Researcher: The target is a thiol-disulfide isomerase/thioredoxin from Gammaproteobacteria.

Target sequence: MRRQSLTRWLFWPGLLLIALSASAQSPELPAGIIKHDPYPAPPLALRDLDGEPYALKNQRGAPVFVHFWASWCGPCREEMPAIQRMWDTLEEEGLKIALVNTAEDEDTVFSFLAAHAPTIRPLMDRDGQVTEGWEPRGLPATYLVDAQGQVQYQAIGGRPWDEPAYLDFLRSLIKAP

Starting minibinder: MVKYVSPEVRARFPDIDEDTLEELLLLAEELKAEDPDYYIYFITVGGKRYLVNRDGDEIKELA

A model of the two together, with the target as the first chain:
Amino acid sequence: MRRQSLTRWLFWPGLLLIALSASAQSPELPAGIIKHDPYPAPPLALRDLDGEPYALKNQRGAPVFVHFWASWCGPCREEMPAIQRMWDTLEEEGLKIALVNTAEDEDTVFSFLAAHAPTIRPLMDRDGQVTEGWEPRGLPATYLVDAQGQVQYQAIGGRPWDEPAYLDFLRSLIKAP
Amino acid sequence: MVKYVSPEVRARFPDIDEDTLEELLLLAEELKAEDPDYYIYFITVGGKRYLVNRDGDEIKELA
């Protein structure tokens, strides 16, 4: 109970200032993860390789890992097996994924993902319009969307998504209300 | 920051006019300096939309 100042007598507490400073620190985010003031996710409605429709607005109730990539992007290629392993771990824990290919054809995307992330269904942004609507400065770009459809975090560049620090971070999003 | 287009790069992109190509490569160099963790950049020149890699040797015009 904080009845003013936690002093046993009747004073004061220069001590309080130091203690408050120490307890204010949260664990740091993994490298390359940026926290945003939350904002509504831009529109994302695309078809997958089989022509099945997907809309991000229909994914409320769970966090969504939204990832924009292209097969001619070296870091995008390098991180894709790590994304597959992260997905193998976190799908059953409640993470959703929107793996968006920017401006490539179906044969290119199919061949690439068959080798590097075979269980993730890609979404096809053939003209790049959805990707541009999210206003990334470049690729690869990742946005972490909460259960209410708000963008909370962005990842800059390729990340080792299957490493413990990144998995624990993503789990924190799954557990958030 | 050097504004130039090598003859090899010009030959690879014959459908992009030289002034546009020079501007794309200059902007890609600026973005590379500002955001070094990205590999492909979004650049608009003359109302047309492009993806340009950080080395300036792969360019895709978006429809």
């Amino acid at each position: 109970m904080r009845r003013q100042s936690l002093t046993r007598w009747l004073f004061w507490p220069g001590l309080l200032l130091i203690a408050l400073s120490a307890s204010a620190q949260s664990p740091e985010l993994p490298a390359g993860i940026i926290k945003h003031d939350p904002y509504p996710a831009p529109p994302l409605a695309l078809r997958d390789l089989d022509g099945e429709p997907y809309a991000l607005k229909n994914q409320r109730g769970a966090p969504v890992f939204v990832h924009f990539w292209a097969s001619w992007c070296g870091p995008c290629r390098e991180e894709m097996p790590a994304i597959q392993r992260m997905w193998d771990t976190l799908e059953e824990e409640g993470l959703k994924i929107a793996l968006v290919n920017t401006a490539e054809d179906e044969d290119t995307v199919f061949s690439f993902l068959a080798a590097h992330a075979p269980t993730i269904r890609p979404l096809m942004d053939r003209d790049g319009q959805v990707t541009e609507g999210w206003e990334p400065r470049g690729l690869p770009a990742t946005y972490l969307v909460d259960a209410q459809g708000q963008v909370q975090y962005q990842a800059i560049g390729g990340r080792p998504w299957d490493e413990p620090a990144y998995l624990d971070f993503l789990r924190s999003l799954i557990k958030a209300p | 920051m050097v504004k130039y287009v090598s003859p090899e790069v010009r030959a690879r992109f014959p459908d992009i006019d030289e002034d546009t190509l020079e501007e794309l490569l200059l902007l890609a160099e600026e973005l590379k300096a500002e955001d070094p963790d990205y590999y492909i950049y979004f650049i608009t020149v003359g109302g047309k939309r492009y993806l340009v890699n950080r080395d300036g040797d792969e360019i895709k015009e978006l429809a």

None of these binders has been made or tested, so every structure and effect on binding is a prediction.

What does L62R do, in the loop at the binder's C-terminus?

Modeller: It ranks far worse than the starting design, which remains the baseline. L62 only grazes the target's A103, D127 and E132, yet with arginine there the binder cannot be placed reliably. Such light contacts do not explain so large a loss.

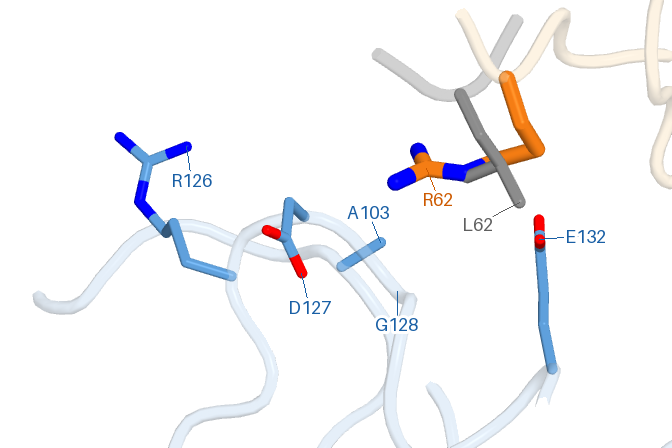
L62R near target A103, D127 and E132, with the old side chain in gray, the new one in orange and target residues in blue. The close-ups each come from a single predicted structure, whose polar contacts are dashed; a bond that most other predictions lack is treated as absent in the text.

Researcher: What about D37T in a loop, together with F42V in the first strand?

Modeller: Predicted affinity is far lower, and no dependable bound arrangement emerges. In the baseline, D37 rests against target I156, while F42 fills a patch formed by target T102, T131, E132, P136, G138 and L139. Valine may be too short to fill it, but the two changes cannot be separated here.

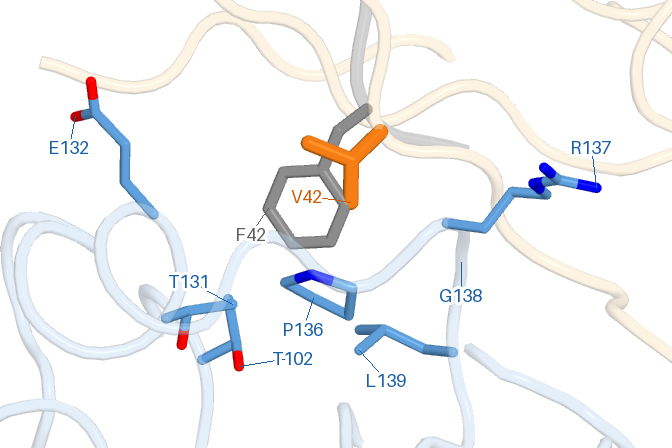
F42V among target T102, T131, E132, P136 and L139.

Researcher: How does E58D, in the third strand, fare?

Modeller: It ranks about the same. The shorter aspartate lies against target W72 as glutamate does, and binder K60 now meets that ring too. The extra length of glutamate seems dispensable, and the baseline stays as it is.

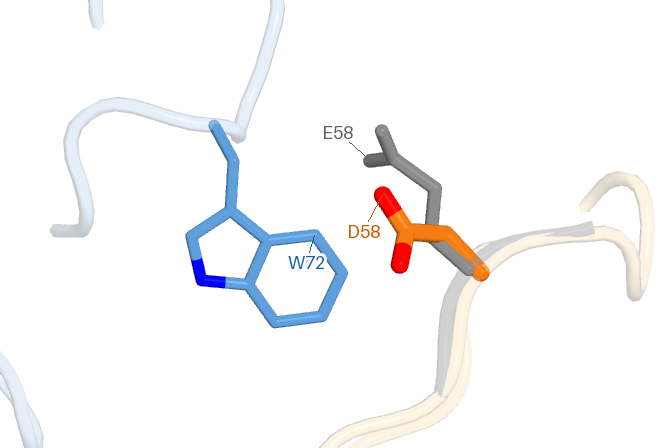
E58D beside target W72.

Researcher: And E34M in the second helix, combined with D37E?

Modeller: Predicted affinity is essentially unchanged, so neither is kept. E34 forms a salt bridge with target R137, whereas methionine finds no lasting contact. E37 stays against target I156 and adds a salt bridge to R159, and binder D35 now leans on target R137. The gains and losses may cancel, or each may matter little.

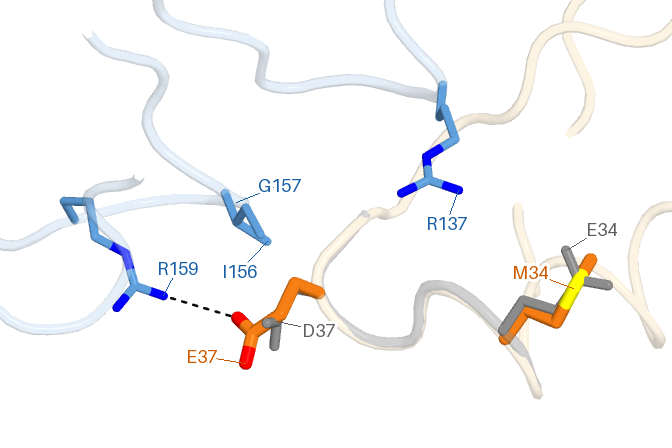
D37E and E34M with target R137, I156 and R159.

Researcher: What happens with L51Y, in the second strand?

Modeller: This variant ranks far worse. Leucine sits against target W72, and with tyrosine the prediction settles on no trustworthy complex. A larger, rigid ring with a polar tip may fit poorly beside that tryptophan.

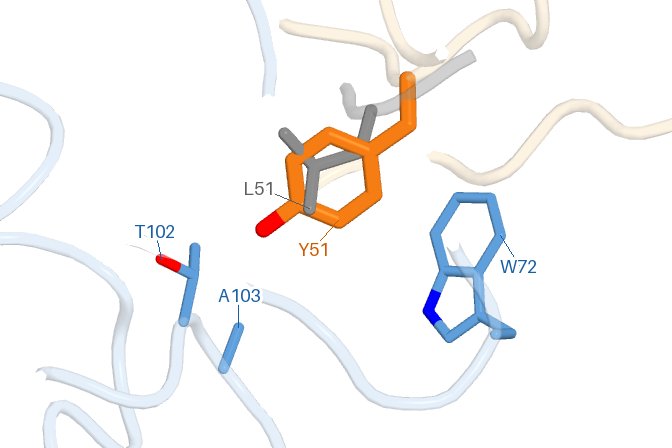
L51Y near target W72, T102 and A103.

Researcher: Suppose the loop change D35H comes with E58K.

Modeller: The pair ranks better and becomes the baseline. H35 lies against target R137, replacing the aspartate's salt bridge, and binder E34 loses its bridge to that arginine as well. K58 keeps the contact with target W72. A histidine ring can stack on arginine, and lysine can interact favorably with a tryptophan ring, so either change could be responsible.

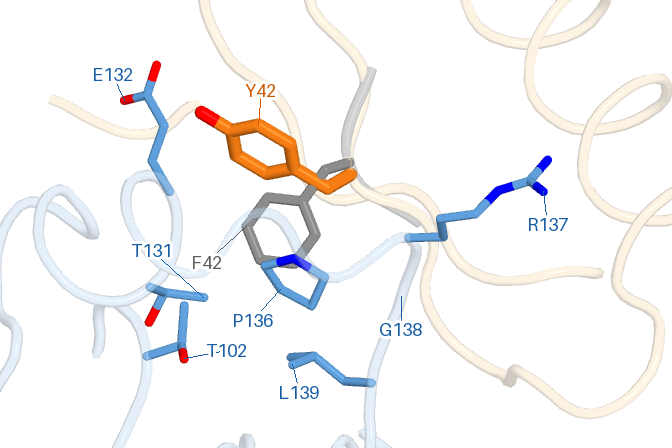
F42Y among target T102, E132, P136, R137 and L139.

Researcher: Set that pair aside for a moment, since one variant precedes it in order. Against the starting design, what does F42Y do, with A63S at the C-terminus?

Modeller: It ranks worse and is dropped. Y42 touches and hydrogen-bonds to target E132 and makes a backbone hydrogen bond with R137, but it gives up phenylalanine's packing with T102, T131, P136, G138 and L139. S63, like alanine, hardly reaches the target. The hydroxyl may draw the ring out of its patch, though this variant does not isolate it. The baseline going forward is the one with D35H and E58K.

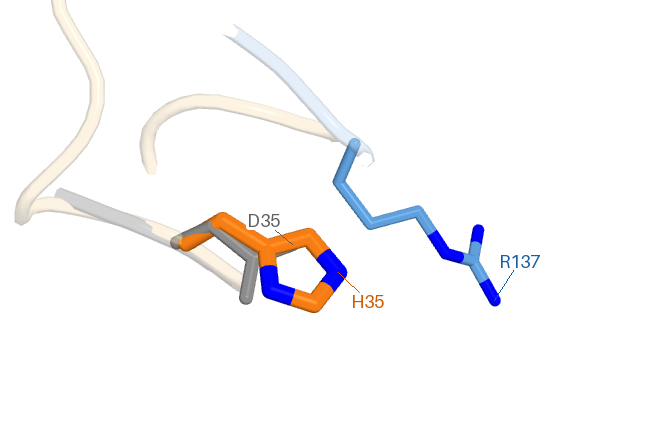
D35H beside target R137.

Researcher: On that baseline, what does Y39G do, in the loop before the first strand?

Modeller: Predicted affinity is far higher, and the change is carried forward. Glycine gives up tyrosine's packing against target C73 and P75 but retains the backbone hydrogen bond to L139. Binder H35 gains a hydrogen bond to target R137, and binder N53 reaches target W72. Binder Y38 shifts from target I156 to G157 and loses its hydrogen bond to Q154, while binder R49 loses one to the backbone of target D127. Removing the ring, or allowing backbone angles peculiar to glycine, may let the loop seat better.

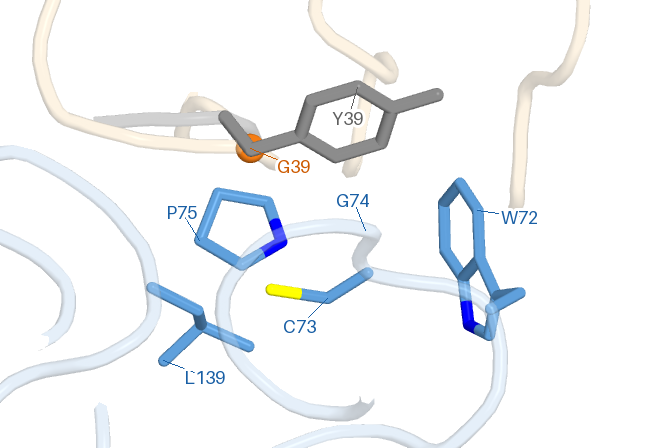
Y39G near target C73, P75 and L139.

Researcher: What does D37E do on its own?

Modeller: The ranking hardly moves, so D37 stays. Glutamate keeps the contact with target I156 and extends to G157, this time without a salt bridge to R159. The extra reach appears to offer little.

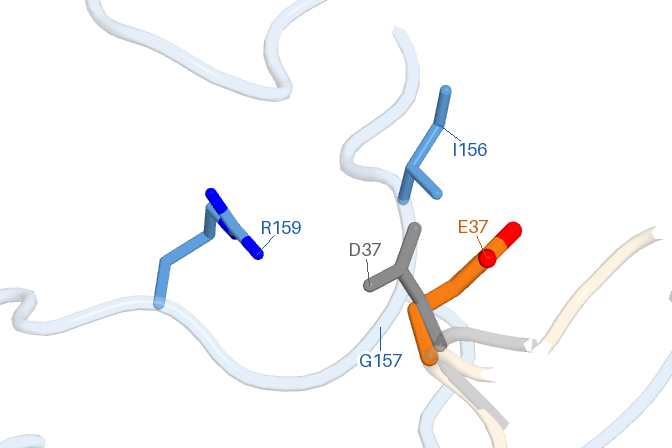
D37E with target I156, G157 and R159.

Researcher: How about L31E in the second helix, with R49K in the second strand?

Modeller: That ranks level with the baseline and is not adopted. L31 has no persistent target contact, while E31 forms a salt bridge with target R137. Meanwhile K49 only brushes target E132, losing arginine's salt bridge, and binder F42 loses contact with E132 too. One charge pair may be compensating for the other.

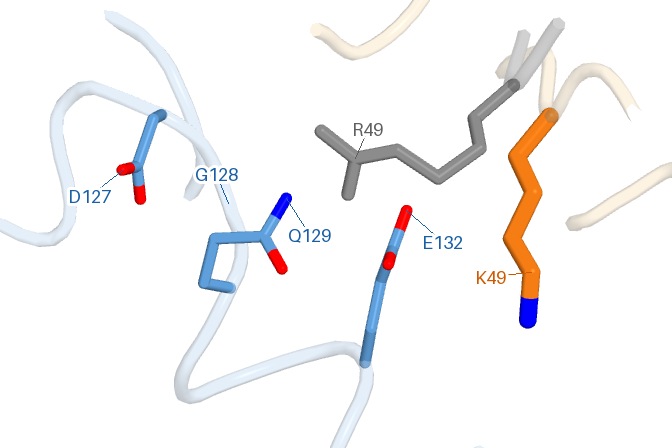
R49K near target D127, Q129 and E132.

Researcher: What is the effect of L62K?

Modeller: Predicted affinity is lower. In this baseline L62 rests on target E132. Lysine touches both that residue and G128 without forming a salt bridge, and binder K60 loses its packing and hydrogen bond with target A103. New links from binder D37 to target R159 and from binder F42 to the backbone of target R137 do not make up the difference. Taken with L62R, this suggests that a long, positive side chain is unwelcome here.

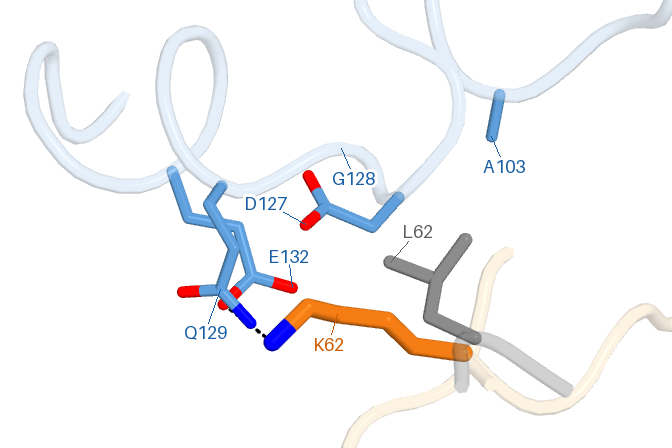
L62K with target A103, G128 and E132.

Researcher: And L51K?

Modeller: It ranks far worse. Lysine still lies against target W72, but binder H35 stops packing with target R137, and binder F42 leaves target E132 and G138. Salt bridges from binder E34 and D37 to target R137 and R159 appear without rescuing it. Since tyrosine also fares badly, position 51 seems to need a compact, nonpolar side chain.

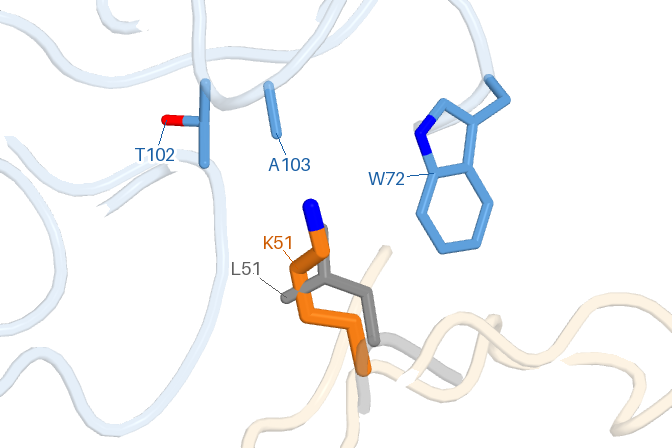
L51K near target W72, T102 and A103.

Researcher: Where does I40W, in the first strand, land?

Modeller: Far below the baseline in predicted affinity. Isoleucine nestles against target W72, C73 and L139. Tryptophan keeps the first two contacts and the backbone hydrogen bond to L139, but loses the packing with that leucine. Binder N53 also leaves target W72, and binder H35 loses its hydrogen bond to target R137, although binder D37 and Y38 gain contacts. The large ring is probably too bulky to sit as isoleucine does.

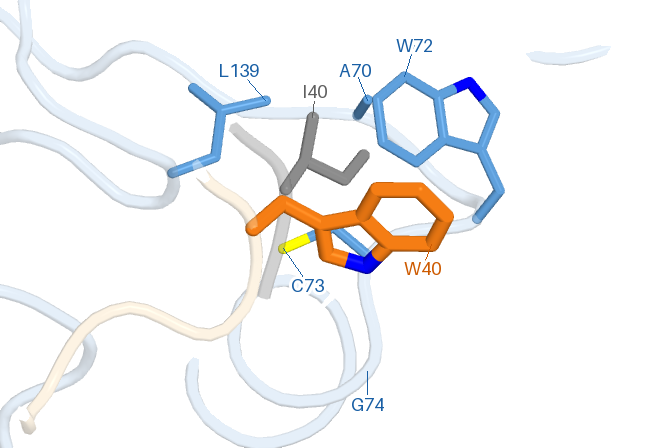
I40W among target W72, C73 and L139.

Researcher: What if R49K is paired with L62I?

Modeller: There is no appreciable difference in rank, and the baseline stands. Here K49 preserves both the packing and the salt bridge with target E132. I62 moves off E132 and only skims target A103 and D127, while contacts elsewhere are both gained and lost. Each change preserves its residue's chemical character, which may be why the pair is tolerated.

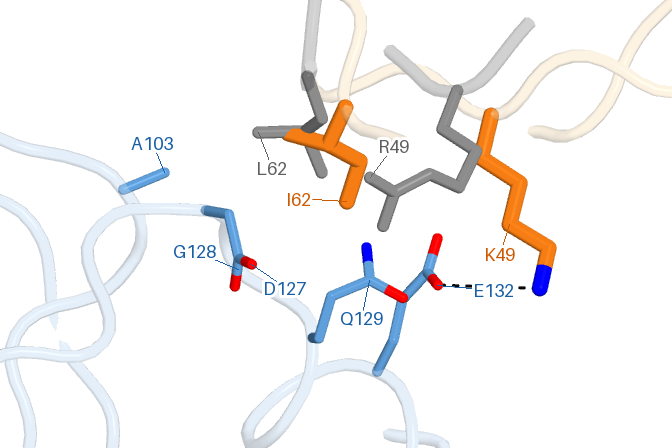
R49K and L62I with target A103, D127 and E132.

Researcher: What comes of Y38T in the loop and Y41E in the first strand?

Modeller: The variant ranks far worse. Y38 spreads across target R137, G138, L139, P140 and G157, whereas threonine reaches only G138, L139 and I156. Binder position 41 makes just glancing contact with target R137 and G138 either way. Losing the broad ring at 38 is a plausible cause, but glutamate at 41 could also unsettle the binder's strand.

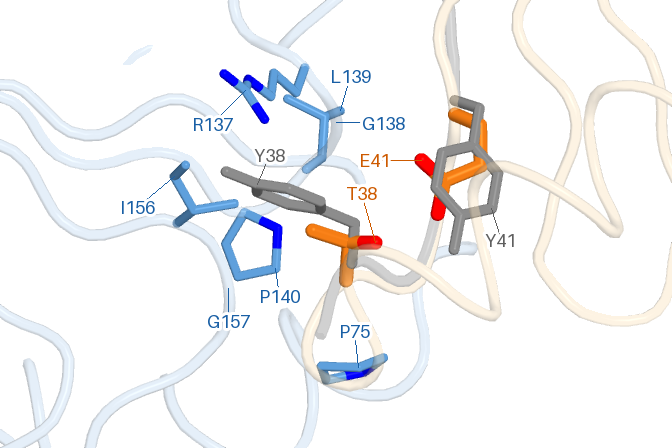
Y38T and Y41E near target R137, G138, L139, P140 and I156.

Researcher: How does F42L compare?

Modeller: Predicted affinity holds about steady, and F42 is retained. Leucine keeps the packing with target P136, G138 and L139 and adds a backbone hydrogen bond to R137, while letting go of T102, T131 and E132. An aromatic ring therefore seems optional if the side chain is nonpolar and long enough.

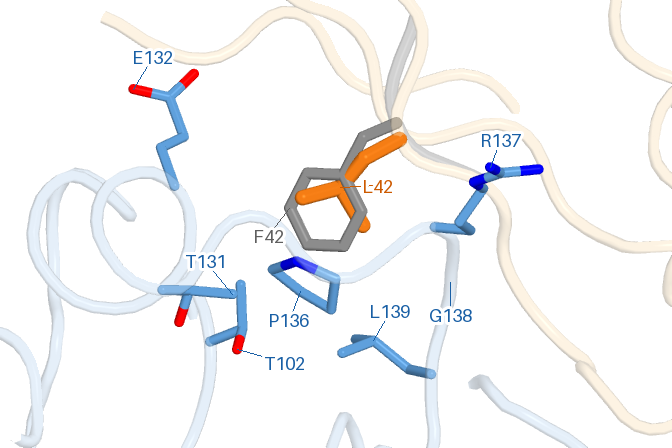
F42L among target T102, P136, R137, G138 and L139.

Researcher: And R49H?

Modeller: It ranks on a par with the baseline and is not kept. Histidine still touches target E132, with a hydrogen bond in place of the salt bridge. At target R137, binder F42 gains a backbone hydrogen bond and binder H35 loses its hydrogen bond. A full positive charge at 49 appears unnecessary.

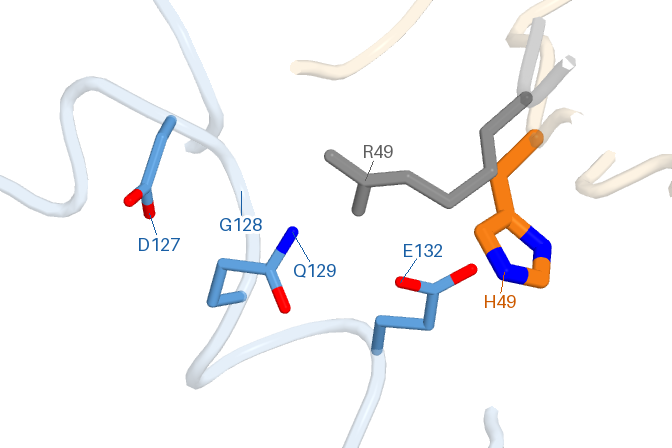
R49H near target D127, Q129 and E132.

Researcher: Which design is best overall?

Modeller: The one carrying D35H, Y39G and E58K. It ranks far better than the start, and its interface is predicted with confidence.

Its sequence: MVKYVSPEVRARFPDIDEDTLEELLLLAEELKAEHPDYGIYFITVGGKRYLVNRDGDKIKELA

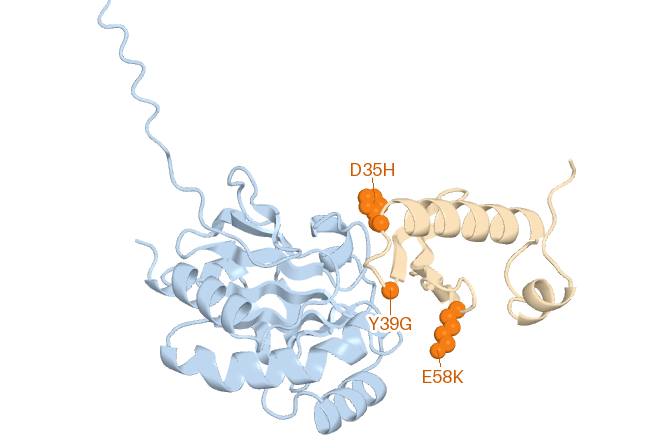
The final complex, with the target in pale blue, the binder in pale orange and the side chains that differ from the start as orange spheres.

Researcher: So what does this target want from a binder?

Modeller: The predictions favor a loop and strand lying close along target P136 to P140, with binder positions 39 and 40 making backbone hydrogen bonds to target L139. Glycine is much preferred to tyrosine at 39. Around it, they favor keeping the broad ring of Y38, isoleucine at 40 against target W72, C73 and L139, phenylalanine or leucine at 42, and leucine at 51 beside target W72.

Toward the edges, H35 against target R137 and K58 against target W72 are favored as a pair. Position 37 accepts either acidic residue, and position 49 accepts arginine, lysine or histidine near target E132. Added salt bridges bring no dependable gain in predicted affinity.

The predictions argue against tryptophan at 40, tyrosine or lysine at 51, and arginine or lysine at 62. Valine or tyrosine at 42 and threonine at 38 also look unfavorable, with less certainty because each appears only alongside another change.